# Editing a nanobody against a bacterial lipopolysaccharide-assembly protein

The starting design is a nanobody that rests its three CDR loops against the strands and C-terminal tail of a bacterial lipopolysaccharide-assembly protein. Every structure here, and every gain, loss or tie, is computed rather than measured.

The target: MMRREKMPSGTAEKTTPKGQREHRPLRIDWPLMGTVLLTLLLSGCGYSFSGMSKSAYPSTQSVFVDTFTNRTSEANLDIIIRAAFSNEIVQNGHFKLVSSRGEADAIFRGTILSLQVAPLAYKAGSLSAEDRITVTLELFFEERVNGRTLWTNGSFIGTGDYRVTAVGATEANRKNSLIKLAGDAAEKAYRLMMSDF

The starting nanobody: EVQLLESGGGEVQPGGSLRLSCAASGFTFSNAIMSWYRQAPGKQREWVSVINPIGRTKYAESVKGRFTISRDNAKNTLYLQMSSLRAEDTAVYYCVRASGIGLVGVPSPNDYWGQGTLVTVKP

Co-folded model of the target and the binder:
């Protein structure tokens, strides 16, 4: 069995000749087990680093969501859309949502450019059974102080479908579809914005 | 009405260069995501490049380092500078205004497409 002499290994630790003079191998049994258990717990929680995520907008901590300009005939759509974006910002937790423009580092604003409704499916007598709503948004994310555009999208599309039933139920179905569309649009737009694209 | 008019296509030798232009009207160009796609004879449309409103760019791996997308918001014009052209770059090139559903390189039914300009790289 060929063995090579290693002279450098002995030279580095000459000042502390560590023999097993004191009997401490028992400390290895349980303090080592405690250290291993703690290490395993730390590694098991390592997939969530919410406080360490990098921001595409490092100088922005607070956001004000401004009122939306509504260029459509759909009443209250501006309120629905603004609420959806405000909720997305709060639920995501990256930015602090503030209640006034003056408190914000950045402003999120937009325009509802159009709303179109088209039949998707028919029932007897050529009546629509299901309609599709298509909403087109113009969106801006801007620094408050200097007005610099941080992110923008001039044609963001959201869609929602609803069943056409009795008049009162159809109106409720339509409103529920607008709320769902707004939430989906806010989530998708926010994801695009946070990827800095 | 959205209009996208490509120009600058033509025949070129391998290793040559071309600059494509796309004149845009009928929408606010400065806040639009703009893309180039291409379609070689007998093939599906292929994404080439994208530029966002603030100048961030992405490229298909096949063109990275050879093609440069740019925009001039004052002139409402999108550009594609093509260098080191190869035979496989022969295609009709399309200017596209993306609808902004967030998927880079995936066409959407709500995207607006130009008529295209032909680029031929002769062997």
């Amino acid at each position: 069995m060929m063995r090579r002499e290693k002279m450098p290994s002995g030279t580095a630790e000459k000042t502390t000749p560590k023999g097993q003079r004191e009997h401490r191998p028992l400390r290895i049994d349980w303090p080592l087990m405690g250290t291993v258990l703690l290490t395993l717990l730390l590694s098991g929680c390592g997939y969530s680093f919410s406080g360490m995520s990098k921001s595409a907008y490092p100088s922005t901590q607070s956001v004000f969501v401004d009122t939306f300009t509504n260029r459509t005939s759909e009443a209250n759509l501006d309120i629905i859309i603004r609420a959806a974006f405000s909720n997305e910002i709060v639920q995501n937790g990256h930015f602090k949502l503030v209640s006034s423009r003056g408190e914000a580092d950045a402003i999120f604003r937009g325009t509802i450019l159009s709303l179109q409704v088209a039949p998707l499916a028919y029932k007897a007598g050529s009546l629509s059974a299901e309609d599709r709503i298509t909403v087109t948004l113009e969106l801006f994310f801007e620094e408050r102080v200097n007005g610099r555009t941080l992110w923008t999208n001039g044609s963001f599309i959201g869609t929602g479908d609803y069943r056409v039933t009795a008049v009162g139920a159809t109106e409720a179905n339509r409103k529920n579809s607008l709320i769902k569309l707004a939430g989906d649009a806010a989530e998708k737009a926010y994801r695009l914005m946070m990827s800095d694209f | 009405e959205v209009q996208l008019l490509e120009s600058g296509g033509g025949e070129v030798q391998p290793g040559g260069s071309l600059r494509l232009s796309c004149a845009a009207s009928g929408f606010t160009f400065s806040n639009a995501i703009m893309s180039w796609y291409r379609q070689a004879p007998g093939k599906q449309r292929e994404w080439v490049s994208v530029i966002n409103p603030i100048g961030r760019t992405k490229y298909a791996e096949s063109v990275k380092g050879r093609f440069t997308i740019s925009r001039d918001n004052a002139k409402n014009t999108l550009y594609l500078q093509m260098s080191s052209l190869r035979a496989e770059d022969t295609a009709v090139y399309y200017c596209v205004r993306a609808s902004g559903i967030g998927l880079v390189g995936v066409p959407s039914p709500n995207d607006y497409w130009g008529q295209g300009t032909l680029v031929t790289v002769k062997p």

Numbering is sequential along each chain, with no antibody scheme. In CDR1, N31 makes a backbone hydrogen bond with target G154. Binder I33, V50, N52, R56, K58 and V104 gather around the target's last residue, F197, while N110 in CDR3 leans on target I157.

## Step 1: N31T

Does N31T leave affinity intact? Yes, predicted affinity is about the same, and the running best stays as it is. Threonine gives up asparagine's hydrogen bond to target E138 and picks up contact with F140, keeping the backbone bond to G154. The polar loss and hydrophobic gain seem to cancel.

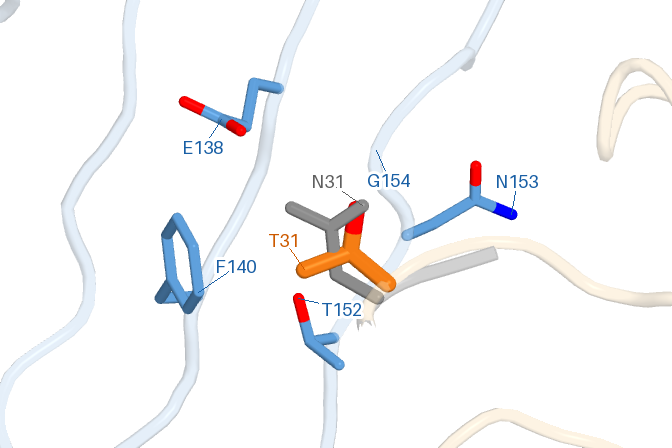
N31T beside target E138, F140 and G154, with the old side chain gray, the new one orange and target residues blue. These views use one predicted model apiece and draw its polar contacts as dashes; some don't hold up in repeat predictions, and the text doesn't count them.

## Step 2: I54R, R56H and I101M

Do I54R, R56H and I101M increase binding, decrease it or leave it unchanged? Predicted binding increases, and all three carry forward.

In CDR2, I54 only grazes the target, whereas R54 forms a salt bridge with target D196 and hydrogen-bonds to the L150 backbone. H56 replaces R56's salt bridge to that same aspartate with hydrogen bonds. In CDR3, flexible M101 settles against target I157 and T159, where isoleucine made little contact, and binder A98 and S99 gain backbone hydrogen bonds to that strand. No single edit can take the credit.

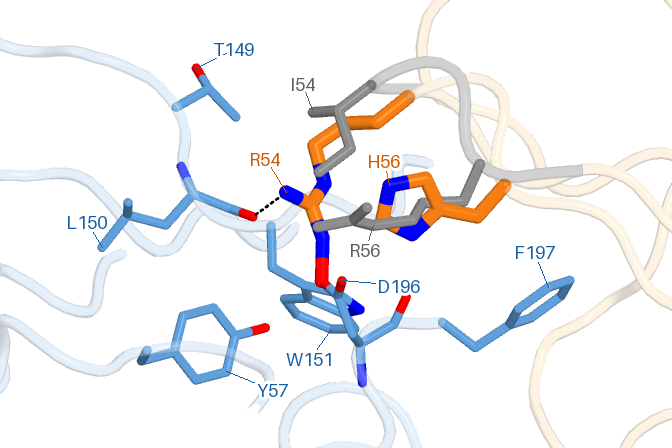
I54R and R56H near target L150, W151, D196 and F197.

## Step 3: N31T

Is N31T worth making on this new background? Probably, yes: a gain is predicted, and it joins the running best. Threonine again trades target E138 for F140, but now adds a further hydrogen bond to the G154 backbone. Binder R54 and M101 gain packing against target D196 and D184 respectively, though A98 loses its backbone bond. An edit's value apparently depends on the surrounding design.

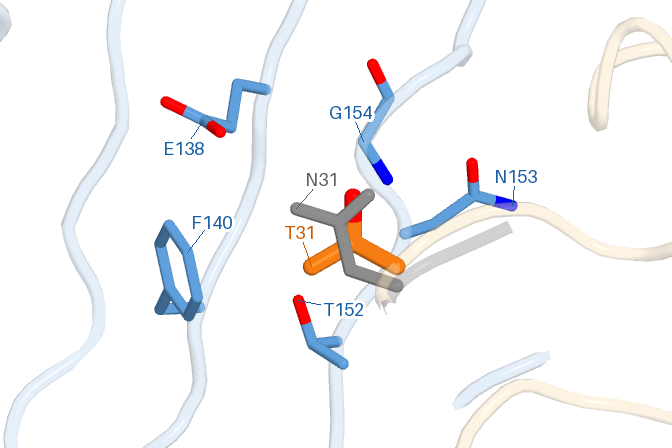
N31T with target E138, F140, T152 and G154.

## Step 4: A98S

Does A98S preserve affinity? Yes, the prediction hardly moves, and alanine stays. Either residue at this CDR3 position only brushes target S155, so the added hydroxyl finds no partner on the target. Binder R54 loses some contacts with target W151 and D196, at no evident cost.

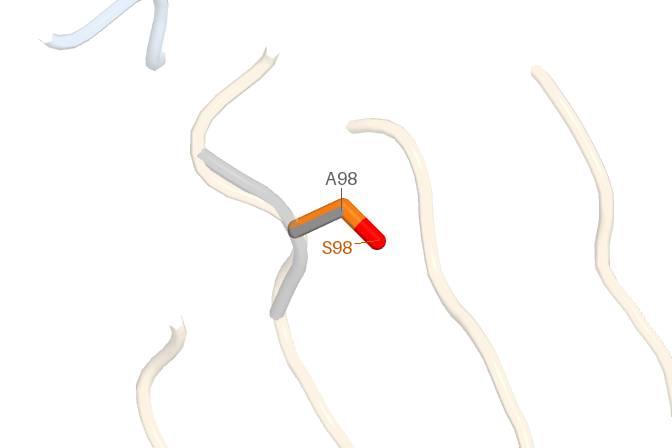
A98S, with no target residue close enough to draw.

## Step 5: A32L

Which way does A32L move binding? Predicted binding decreases, so the edit is dropped. Leucine presses against target G154 and S155, which the CDR1 alanine scarcely reaches. But binder S99 loses its backbone bond to target I157, and R54 and M101 lose some packing. The extra bulk may prop the neighboring loops away from the target.

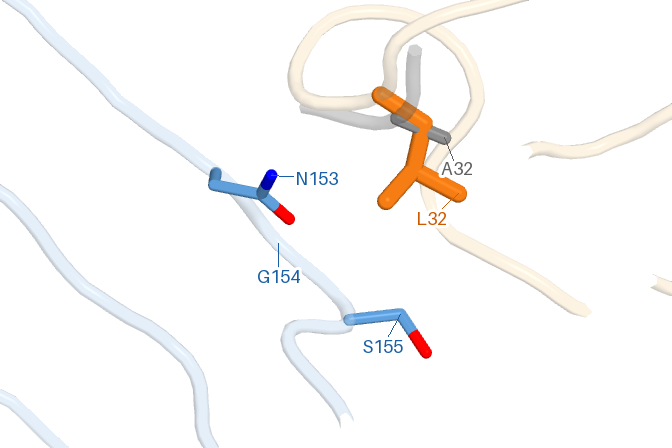
A32L beside target N153, G154 and S155.

## Step 6: S99G and L103D

Are S99G and L103D worth it? Probably: stronger binding is expected, and both enter the running best. Glycine keeps the backbone bond to target I157, which needs no side chain. D103 replaces a barely engaged leucine and forms a salt bridge with K188 on the target's helix. Binder N52 also gains a hydrogen bond to the target F197 backbone. Either edit could be responsible.

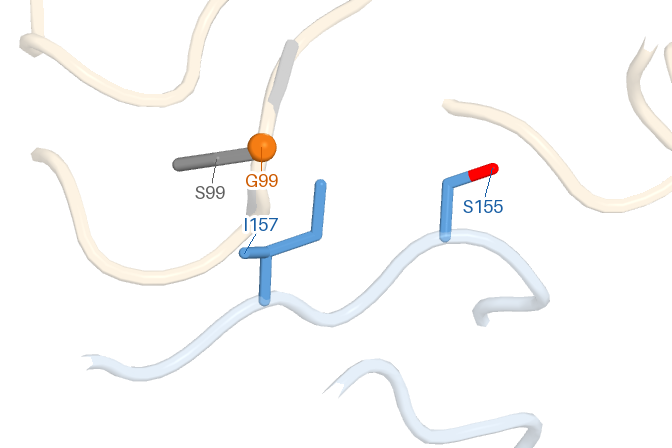
S99G next to target S155 and I157.

## Step 7: V50L

Does affinity hold up under V50L? No, predicted affinity drops, and valine stays. Both side chains touch target F197, but with leucine, binder N52 loses its hydrogen bond to that residue's backbone. The longer side chain may nudge the phenylalanine out of a snug seat.

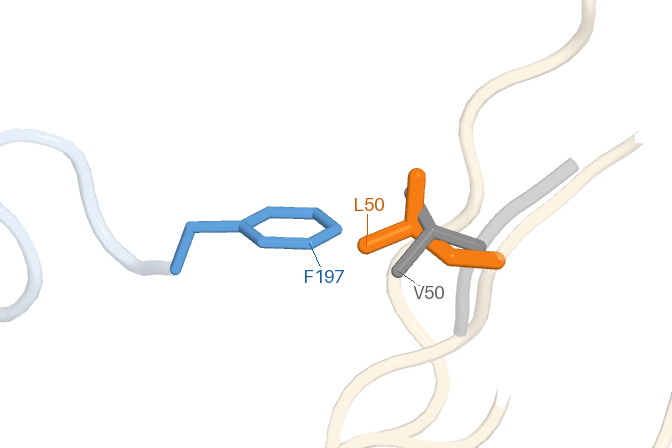
V50L against target F197.

## Step 8: R97D, A98L and N110E

Does binding rise, fall or hold with R97D, A98L and N110E? It is predicted to fall sharply, and none is kept. In the running best, R97 lies against target S155, A98 skims it, and N110 rests on target I157. The variant has no reliable bound structure. Added negative charge and bulk could disturb CDR3, but there are no new contacts to test that idea against.

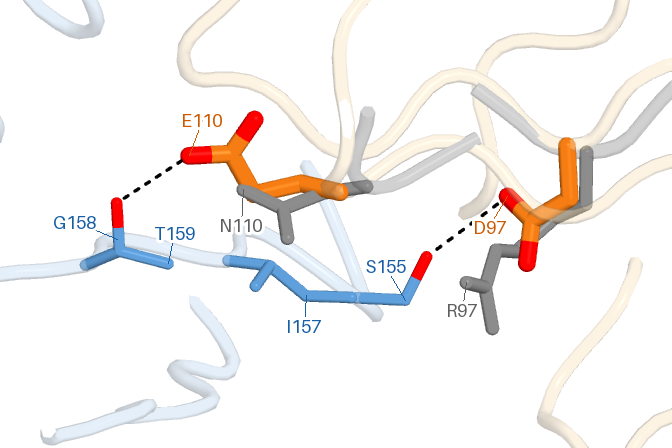
N110E and R97D with target S155, I157 and T159.

## Step 9: R54Y and G99E

Is it worth making R54Y and G99E? Probably not: a large loss is predicted, and both are discarded. The variant cannot be placed on the target with confidence, so any explanation is inference. Tyrosine cannot reproduce R54's salt bridge with target D196, and glutamate may crowd the spot where G99 pairs with target I157.

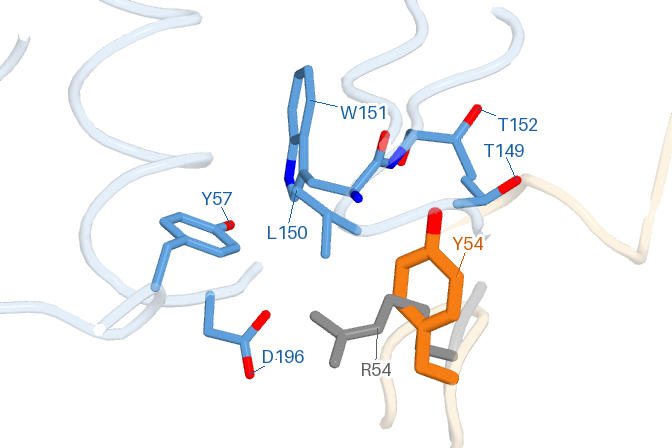
R54Y near target L150, W151 and D196.

## Step 10: N52L, A98Y and D103N

Do N52L, A98Y and D103N leave affinity intact? No, modelled affinity drops steeply, and the running best stands. No trustworthy pose emerges to separate the causes. Leucine lacks the amide with which N52 bonds to the target backbone at D196 and F197, N103 lacks the charge that pairs with target K188, and tyrosine adds considerable bulk near target S155.

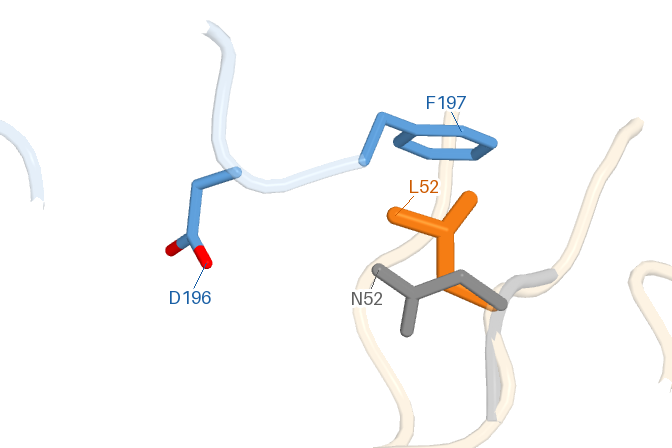
N52L by target D196 and F197, with the variant laid onto the earlier design's pose.

## Step 11: T31N and V50M

What do T31N and V50M do to binding? They decrease it greatly in the prediction, and neither stays. N31 recovers the hydrogen bond to target E138 but gives up packing on F140 and T152. M50 still touches target F197, though, like leucine, it is longer than valine. Earlier steps make both edits plausible contributors.

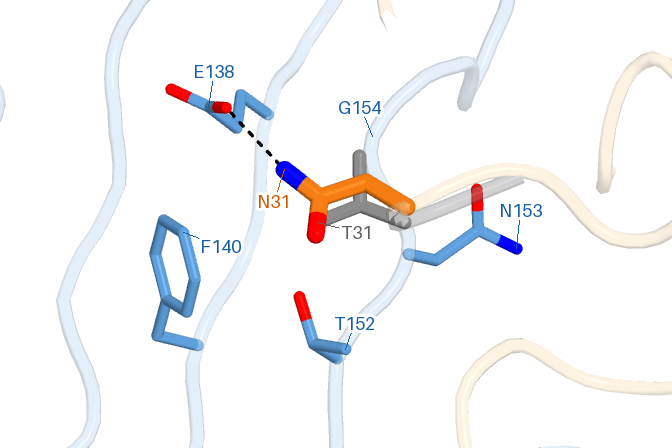
T31N beside target E138, F140, T152 and G154.

## Step 12: A98H

Is A98H worth making? Probably, yes: binding is predicted to improve, and this becomes the running best. Histidine, like alanine, makes only glancing contact with target S155, so the contacts do not explain the gain.

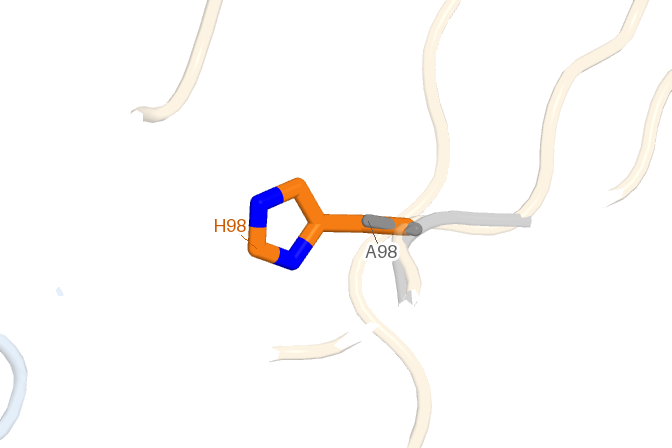
A98H, with no target residue near enough to show.

## Step 13: V104G

Does affinity survive V104G? No, computed affinity falls a long way, so valine remains. V104 sits against target F197, while glycine makes no lasting contact. Binder M101 also leaves target F156, G158 and D184 for L192. The valine probably both covers the aromatic ring and steadies CDR3.

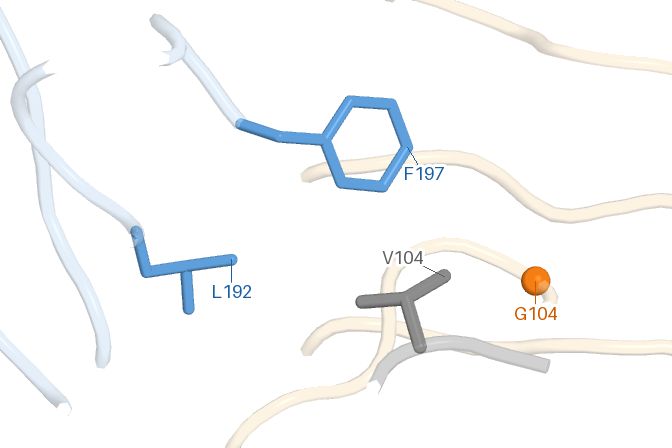
V104G with target L192 and F197.

## Step 14: G100N and D103E

Is binding stronger, weaker or unchanged with G100N and D103E? Much weaker, by prediction, and both are dropped. N100 gains packing on target F156 and I157 and a hydrogen bond to the I157 backbone, where glycine hardly touched. Yet binder T31 loses target F140 and T152, and binder R97 loses S155, suggesting a wedge in the interface. E103 merely grazes target R191, while D103 by now has no steady contact itself.

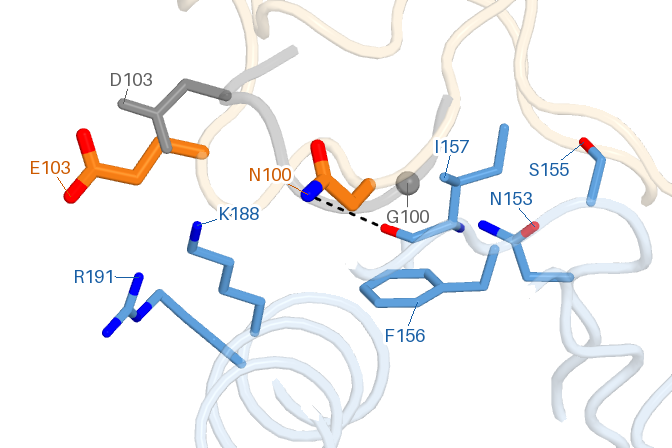
G100N and D103E near target F156, I157, K188 and R191.

## Step 15: K58V and H98N

Would K58V and H98N be worthwhile? Probably not: binding is expected to fall, and the running best is unchanged. Lysine's long chain lies against target F197, which the shorter valine barely reaches. N98 remains marginal to target S155, and binder M101 loses contact with target G158. Either edit may contribute.

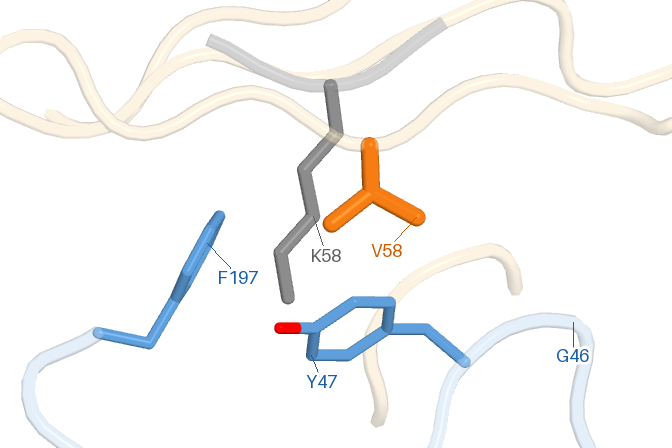
K58V with target G46, Y47 and F197.

## Step 16: N52Q, H56R and N110Y

Is affinity intact after N52Q, H56R and N110Y? No, a large drop is predicted, and none carries forward. N52 and H56 both hydrogen-bond to the target D196 backbone and touch F197. The longer Q52 bonds to target W151 and L192 instead, and R56 is left with faint contacts. Y110 reaches target T159 but loses the hydrogen bond to I157. A loosened hold on the tail is a plausible cause.

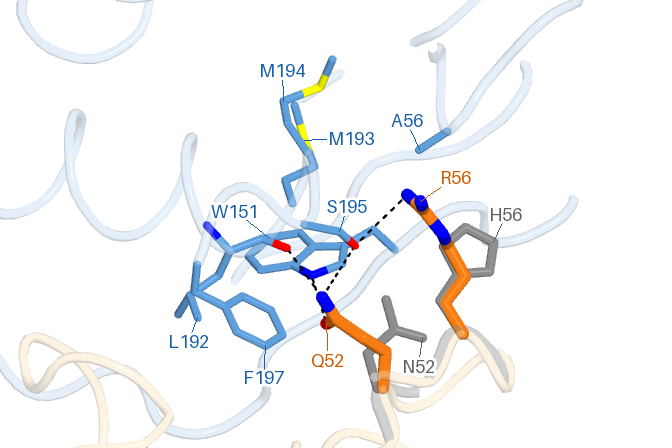
H56R and N52Q near target W151, L192 and F197, with the old binder laid onto the new pose.

## Step 17: P53L, G100A and G102M

How do P53L, G100A and G102M affect binding? Predicted binding decreases heavily, and all three are rejected. A100 now meets target S155 and M102 meets F156 and I157, where the glycines made little or no contact. However, the pose shifts: L53 loses proline's contact with target T152, and binder T31 loses F140 and its hydrogen bonds to G154. The new contacts seem to displace more useful ones.

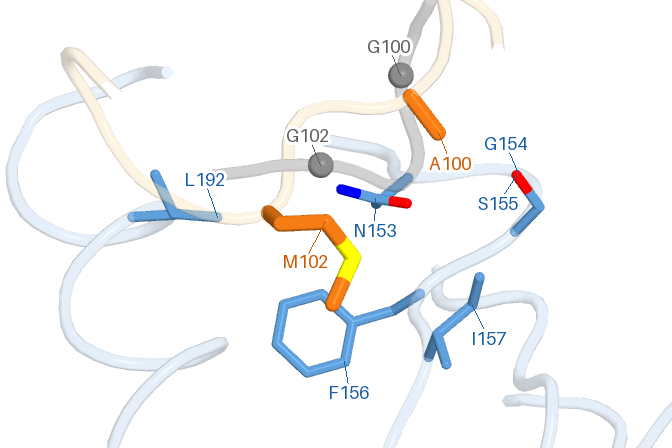
G100A and G102M by target S155, F156 and I157, with the old binder laid onto the new pose.

## The final design

The overall best comes from step 12 and carries N31T, I54R, R56H, A98H, S99G, I101M and L103D. It is predicted to bind far better than the start, with a confidently modelled interface.

Its sequence: EVQLLESGGGEVQPGGSLRLSCAASGFTFSTAIMSWYRQAPGKQREWVSVINPRGHTKYAESVKGRFTISRDNAKNTLYLQMSSLRAEDTAVYYCVRHGGMGDVGVPSPNDYWGQGTLVTVKP

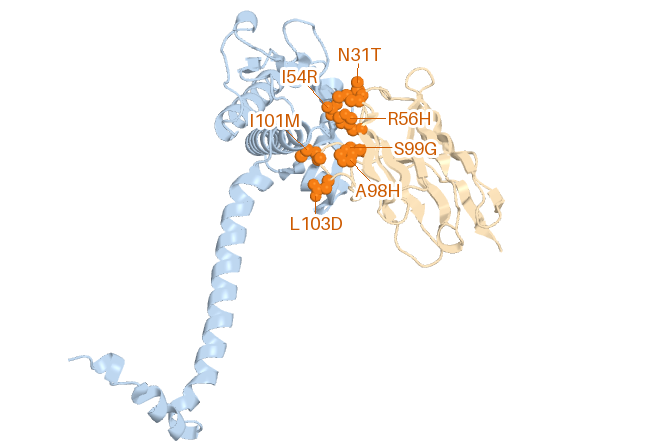
The final complex, with the target pale blue, the binder pale orange and side chains that differ from the start as orange spheres.

## What this target wants

The predictions favor a close fit around the target's tail. Binder I33, V50, K58 and V104 enclose target F197, with valine preferred at 50 and 104. Target D196 suits polar partners: a short amide at binder position 52, arginine at 54 and histidine at 56.

Along the strands, the predictions favor backbone pairing, from binder T31 to target G154 and from G99 to target I157. Packing by binder T31, P53, R97, M101 and N110 supports it, with methionine also reaching the target's helix. Histidine is favored at 98 for unclear reasons, while the D103 salt bridge does not persist.

The predictions argue against longer side chains at binder positions 32 and 50, and against glycine at 104. Combined edits also suggest keeping glycine at 99, 100 and 102 and avoiding acids at 97 and 110. An added contact tends to fare poorly here when it costs existing backbone bonds or packing.